The target is 5-(carboxyamino)imidazole ribonucleotide mutase.

Target sequence: MSAHRTPEQAHEYAKLAEDRGLEVIIAAAGRAAHLAGVMAANTILPVIGVPIYSDQLGGADSLYSTVQMPSGVPVATVGLSNATNAAILAVQMLALSRPELRHQLRNFKKELSQGLKI

Starting minibinder: STYSVDLEEEDGKVIATVIEEDENGEETTTIYEIEYEEEEIDGGDVPVFIFNMPKMTVINFPVIPQALVEELEEEGDDSQLAIIISSRPYLNQ

Predicted starting complex, target first:
Amino acid sequence: MSAHRTPEQAHEYAKLAEDRGLEVIIAAAGRAAHLAGVMAANTILPVIGVPIYSDQLGGADSLYSTVQMPSGVPVATVGLSNATNAAILAVQMLALSRPELRHQLRNFKKELSQGLKI
Amino acid sequence: STYSVDLEEEDGKVIATVIEEDENGEETTTIYEIEYEEEEIDGGDVPVFIFNMPKMTVINFPVIPQALVEELEEEGDDSQLAIIISSRPYLNQ
Repeated sequence: MSAHRTPEQAHEYAKLAEDRGLEVIIAAAGRAAHLAGVMAANTILPVIGVPIYSDQLGGADSLYSTVQMPSGVPVATVGLSNATNAAILAVQMLALSRPELRHQLRNFKKELSQGLKI
Repeated sequence: STYSVDLEEEDGKVIATVIEEDENGEETTTIYEIEYEEEEIDGGDVPVFIFNMPKMTVINFPVIPQALVEELEEEGDDSQLAIIISSRPYLNQ
């Protein structure tokens, strides 16, 4: 049974994620996509937003809600439902300080140029 | 190469089976256990999936978040999830 949480509880989760050594957050949400913004407001970790497409509403509402953040609280937003690109961007962020990931990313880009499809 | 992903929930984890088929038709299967926590964020229940990059290759990694989001699309407009990524295997304790 899930318990109702307050804004302070959400803030503590975002802070504890940093203390656990977690490094990049991807937040995917549909209509009124507040998740990415709420997490971004409560952490220093980079947040990547994935607005979710729906047949009923399309994607404009979720895209707008994800990308329109006040100054100081950025969310790096990818295309509708494109968690593939969110994941790649997250690896790119990690690779700035991880030579092994940088090497893998270069190989990945080479394979894309040679026809890899993901 | 082409990739397919099957997701199955088991005992509070998601089992992701990634099948790579190379151009010769030979398949390689890799199984990942994806830990997740359920958190209430801003009044909604949010599954938070935790990924450890050293346990995955950069090529295999993106297909799993994509499969999770595709499942989310099937659930409707109010569904949401978070994915949180670590680059160090020893820090997910």

However plausible they look, all structures and binding effects here are computed, not measured.

Problem: In the starting design, our parent, Gln66 hydrogen-bonds to target Ser81, Ala83 and Thr84, Leu91 meets target Gly21, and Asp45 has no steady partner. Does Asp45Glu + Gln66Lys + Leu91Gln undermine what the parent does well?

Solution: Yes, predicted binding suffers, so the parent stays. Lys66 loses the hydrogen bonds, while Glu45 and Gln91 find no partner. Lysine may suit this uncharged patch poorly, though the edits cannot be separated.

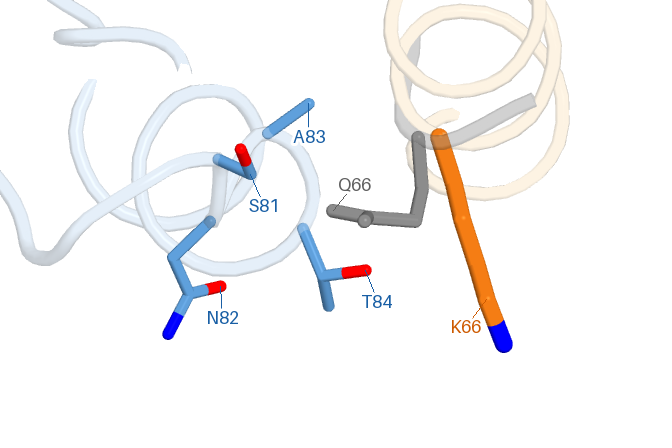
Gln66Lys near target Ser81, Ala83 and Thr84, with the old side chain gray, the new one orange and target residues blue. Here and below, any dashes link polar atoms that lie close in one sampled model; the text follows the consensus of the predictions, so the two can differ.

Problem: Binder Glu40 touches target Arg5, Ala82 grazes target Ile26, Ala27, Leu35 and Met39, and Ile85 pairs backbones with target Glu23 and Val24. Does Glu40Thr + Ala82Trp + Ile85Lys tend to improve or spoil binding?

Solution: It tends to spoil predicted binding. The binder shifts, Thr40 loses contact and Lys85 abandons the backbone pairing. Trp82 reaches target Ile26, Ala28 and Ala83, but its bulk, or the charge at 85, may displace the strand.

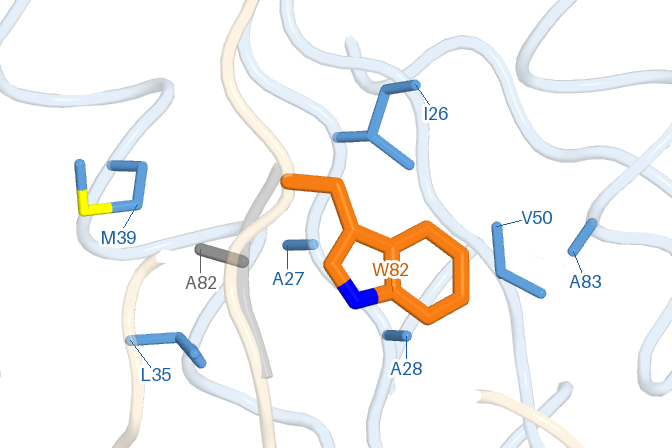
Ala82Trp among target Ile26, Ala28, Leu35 and Met39.

Problem: Binder Glu38 has no lasting target contact. Can you predict the consequence of Glu38Ile?

Solution: Probably no change in engagement. Ile38 also finds no partner, so its hydrophobic surface presumably goes unused.

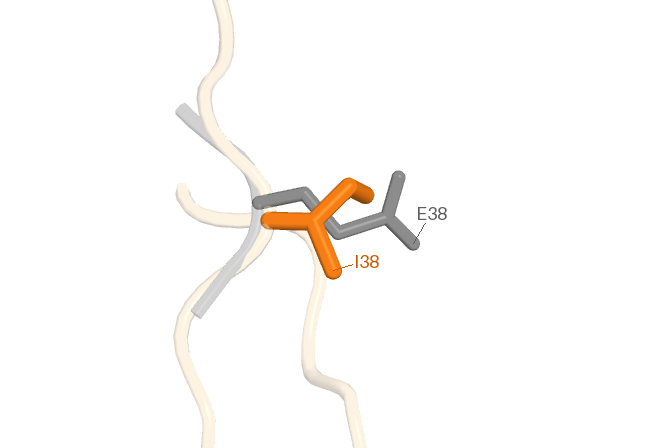
Glu38Ile, with no target residue near enough to draw.

Problem: Binder Glu39 rests against target Tyr13, Ile41 against target Leu35, and Ala82 lightly against the target's Ile26 patch. Any binding benefit from Glu39Asp + Ile41Gln + Ala82Gly?

Solution: None; it is a large predicted liability. No reliable bound arrangement emerges. Lost hydrophobic contact and a strand loosened by glycine are possible causes.

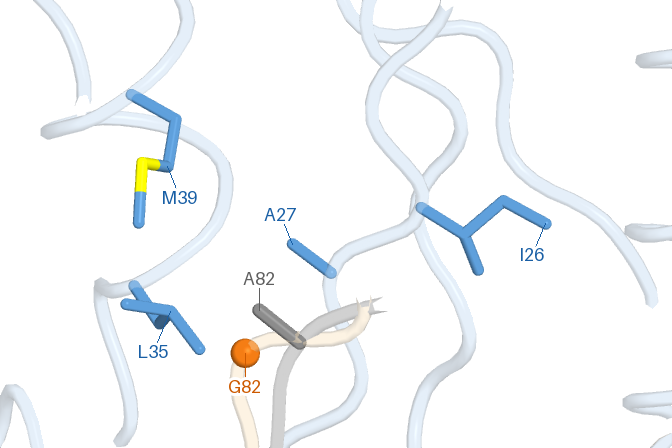
Ala82Gly near target Ile26, Ala27, Leu35 and Met39.

Problem: Binder Glu40 touches target Arg5, Pro62 sits against target Thr84, Ala87 and Ile88, and Asp78 forms a salt bridge with target Arg31. Does Glu40Gly + Pro62Asp + Asp78Glu retain, exceed or fall short of the parent's binding?

Solution: It falls short in the prediction. The Arg5 contact and the salt bridge go, and Asp62 puts charge against a largely nonpolar surface. Any of these could contribute.

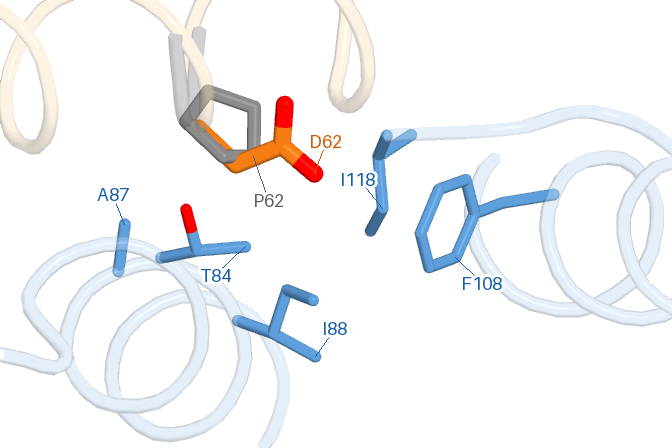
Pro62Asp beside target Thr84, Ala87 and Ile88.

Problem: Binder Asp45 has no steady partner, Glu73 contacts target Ile52 and Ser81, and Ser87 hydrogen-bonds to target Glu23 and Arg98. Does Asp45Ile + Glu73Gln + Ser87Gly undermine the parent?

Solution: No, predicted binding keeps pace. Ile45 stays unengaged, Gln73 preserves the contacts, and Gly87 bonds to both partners through its backbone. Neither the charge at 73 nor the hydroxyl at 87 seems essential.

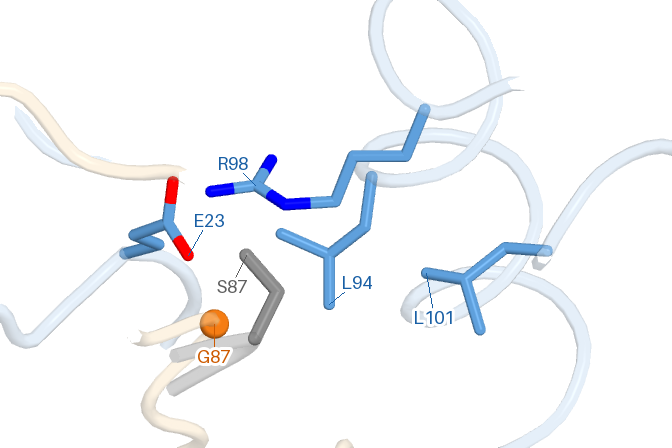
Ser87Gly near target Glu23, Leu94 and Arg98.

Problem: Binder Gly43 just brushes target His4. Would you expect Gly43Gln to improve or spoil binding?

Solution: It seems to do neither in the model. Gln43 makes no lasting contact, suggesting a peripheral position.

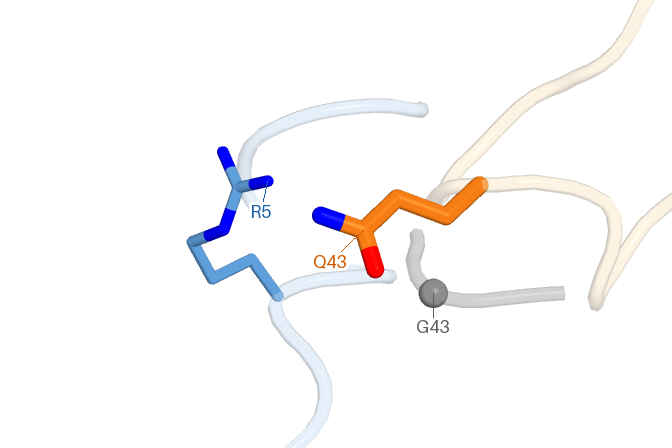
Gly43Gln near target Arg5, with the old binder laid onto the new pose.

Problem: Binder Glu39 touches target Tyr13, Gln66 hydrogen-bonds around target Thr84, and Asp77 bonds to target Ser54 and the Arg31 backbone. What does Glu39Trp + Gln66Ile + Asp77Glu do to engagement?

Solution: Probably little. Trp39 adds target Met39, Ile66 trades hydrogen bonds for packing, and Glu77 exchanges the Ser54 bond for an Arg31 salt bridge. Gains and losses may cancel.

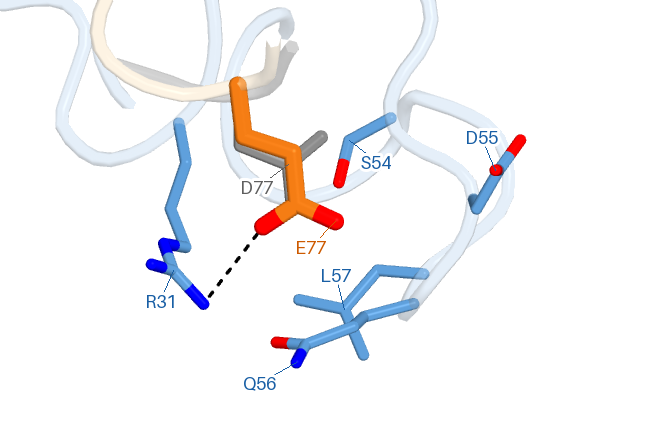
Asp77Glu near target Arg31 and Ser54.

Problem: Binder Arg88 lies against target Arg98, positive charge beside positive charge. Any binding benefit from Arg88Tyr?

Solution: None; it is a predicted liability. Tyr88 hardly reaches Arg98, and distant contacts rearrange, with binder Glu37, Ile41 and Asp42 losing partners. Arginine's packing may outweigh the repulsion, but the distant changes are unexplained.

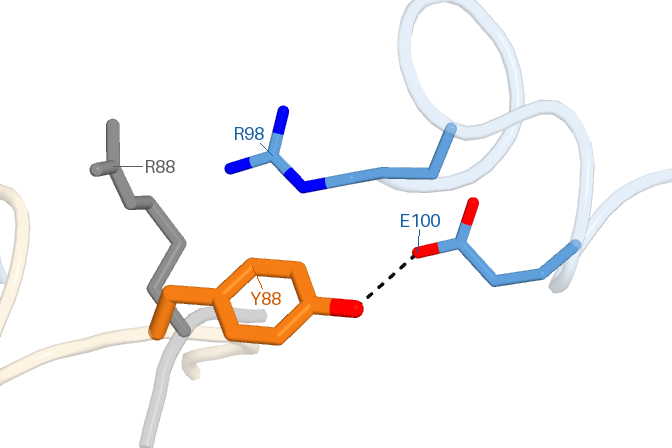
Arg88Tyr beside target Arg98 and Glu100.

Problem: Binder Asp77 bonds to target Ser54 and the Arg31 backbone. Does Asp77Tyr retain, exceed or fall short of the parent's binding?

Solution: It retains predicted binding. Tyr77 gives up those bonds, spreads over target Gly30, Arg31, Ser54 and Leu57, and hydrogen-bonds to target Asp61, apparently an even trade.

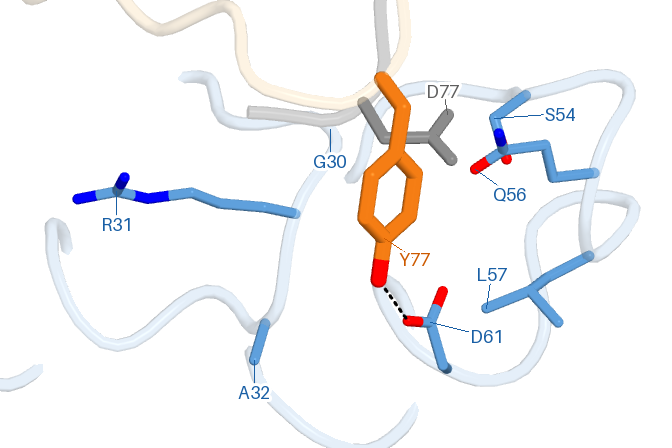
Asp77Tyr among target Gly30, Arg31, Ser54, Leu57 and Asp61.

Problem: Binder Glu37 forms a salt bridge with target Arg20, Gln80 touches target Ala29, and Leu81 both pairs backbones with and rests against target Ala28. Does Glu37Asp + Gln80Arg + Leu81Thr undermine the parent?

Solution: Yes, severely, in the prediction: the binder has no dependable placement. Shortened side chains at 37 and 81, or new positive charge near target Arg31, could be responsible.

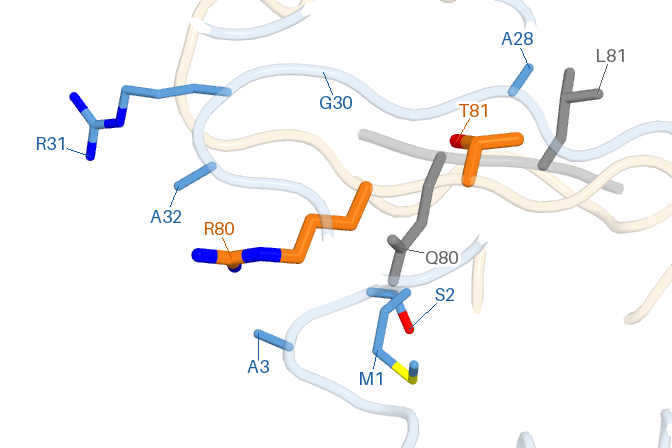
Gln80Arg + Leu81Thr near target Ala28, Gly30 and Arg31.

Problem: Binder Glu39 leans on target Tyr13. Could you tell me whether Glu39His tends to improve or spoil binding?

Solution: It tends to improve predicted binding, and this candidate becomes the parent. His39 keeps the Tyr13 contact, while binder Ile41, Val58 and Ile59 gain target Ala10, Leu105 and Phe108. Those gains also occur in neutral candidates, so they explain little. A compact, mostly uncharged ring may suit Tyr13; the larger tryptophan brought no net gain, although other edits accompanied it.

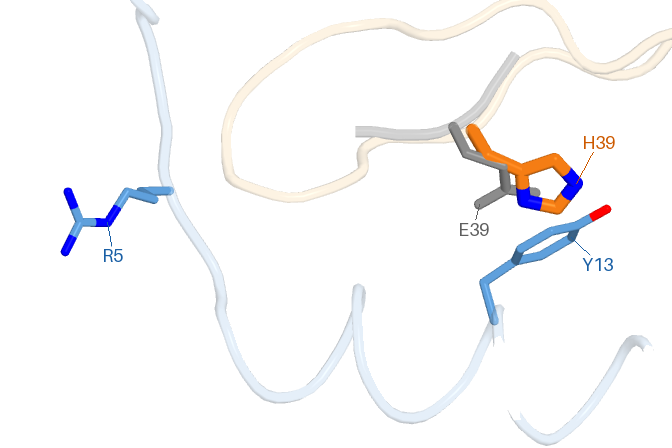
Glu39His near target Tyr13 and Arg5.

Problem: Binder Asp42 touches target Val38. Can you predict the consequence of Asp42Met?

Solution: Probably no change in engagement. Met42 adds target His34 and Leu35, but binder Val46 loses Leu35 and binder Asp77 loosens from target Arg31, perhaps offsetting the gain.

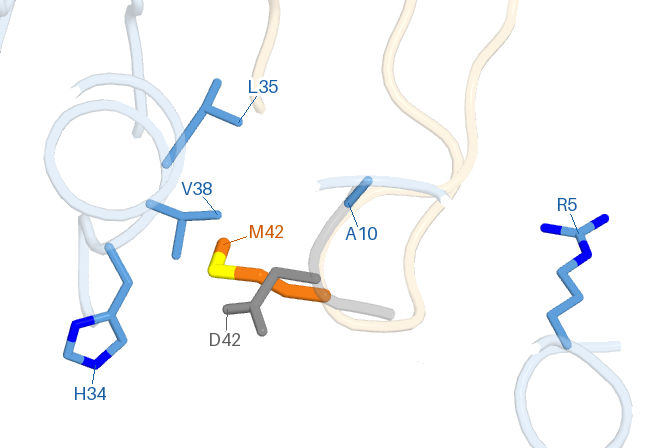
Asp42Met beside target His34, Leu35 and Val38.

Problem: Binder Gln93 skims target Arg20. Any binding benefit from Gln93Phe?

Solution: No predicted benefit, no harm. Phe93 settles against nothing on the target, plausibly because the chain end is mobile.

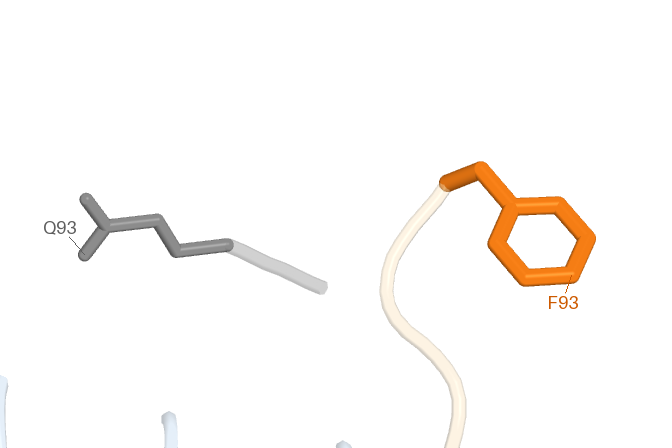
Gln93Phe, with the old binder laid onto the new pose and no target residue near enough to draw.

Problem: In the current parent, Leu91 lies against target Arg20 and hydrogen-bonds to it through the backbone. Does Leu91Phe retain, exceed or fall short of the parent's binding?

Solution: It retains predicted binding. Phe91 makes the same contacts, likely because backbone bonds depend little on the side chain.

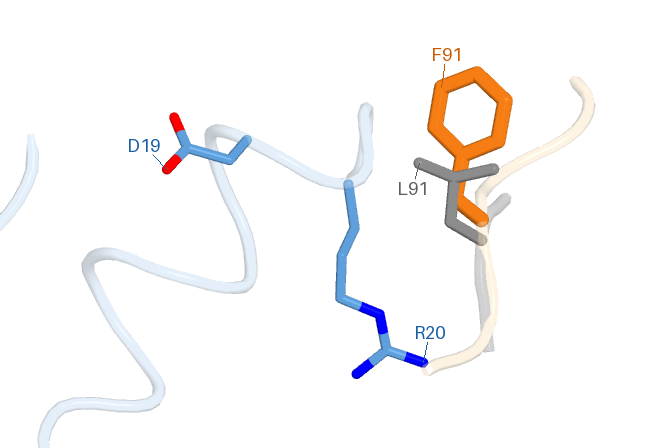
Leu91Phe beside target Asp19 and Arg20.

Problem: Binder Tyr3 touches target Leu116, Ala82 grazes target Ile26, Ala27 and Met39, and Ile85 pairs with the target strand while contacting target Ile26 and Leu94. Does Tyr3Phe + Ala82Leu + Ile85Val undermine the parent?

Solution: No, it builds on the predicted binding and becomes the parent. Phe3 adds target Ile118, and Leu82 nestles among target Tyr13, Ala27, Leu35 and Met39. Val85 keeps the backbone pairing with target Val24 and meets target Ala90 and Leu94. Leucine may fill a hollow that glycine leaves empty and tryptophan overfills, but none of these edits appears alone.

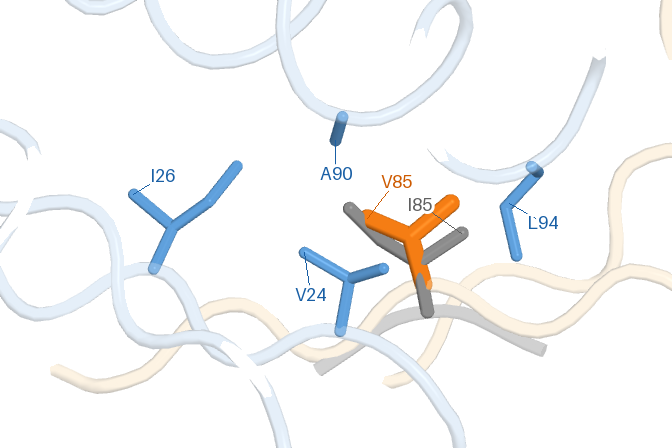
Ile85Val among target Val24, Ile26, Ala90 and Leu94.

Problem: Binder Ser1 pairs backbones with target Lys117, Val69 touches target Ser81 and Ala83, and Glu73 contacts target Ile52 and hydrogen-bonds to target Ser81. Does Ser1Tyr + Val69Phe + Glu73Ser tend to improve or spoil binding?

Solution: It tends to spoil predicted binding. Tyr1 trades its backbone bond for contact with target Leu116, and Ser73 loses both partners. Phe69 adds target Ala28, Val50 and Ile52, but binder Leu72 loses Ala28. Crowding or lost hydrogen bonds may outweigh the new packing.

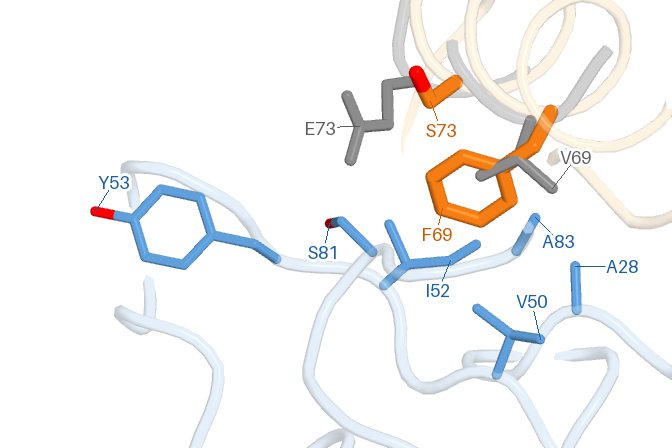
Val69Phe + Glu73Ser near target Ala28, Val50, Ile52 and Ser81.

The best design carries Tyr3Phe + Glu39His + Ala82Leu + Ile85Val and is predicted to bind far better than the start.

Final sequence: STFSVDLEEEDGKVIATVIEEDENGEETTTIYEIEYEEHEIDGGDVPVFIFNMPKMTVINFPVIPQALVEELEEEGDDSQLLIIVSSRPYLNQ

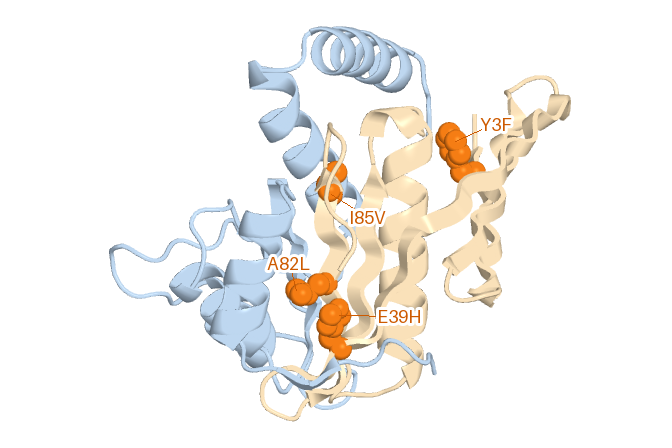
The final complex, with the target pale blue, the binder pale orange and side chains that differ from the start as orange spheres.

The predictions favor a binder whose strand at 81–85 pairs with target Val24 to Ala28 and carries medium-sized hydrophobic side chains, as in Leu81, Leu82, Ile83, Ile84 and Val85. Histidine at binder position 39, beside target Tyr13, is the only edit that helps on its own. In the best design, binder Val58, Phe61 and Pro62 cover the largely nonpolar target surface from Thr84 to Phe108, and binder Phe3 meets target Leu116 and Ile118.

Around this core, the predictions favor keeping Arg88, a long polar side chain at binder position 73, and the acids Glu37 and Asp78 facing target Arg20 and Arg31. Binder positions 38, 42, 43, 77 and 93 tolerate the single edits tried, without gain, as does phenylalanine at 91. Tyrosine at 88 is disfavored. With less certainty, because they come in combinations, so are glycine or tryptophan at 82, threonine at 81, phenylalanine at 69 and new charges at 62, 66, 80 or 85.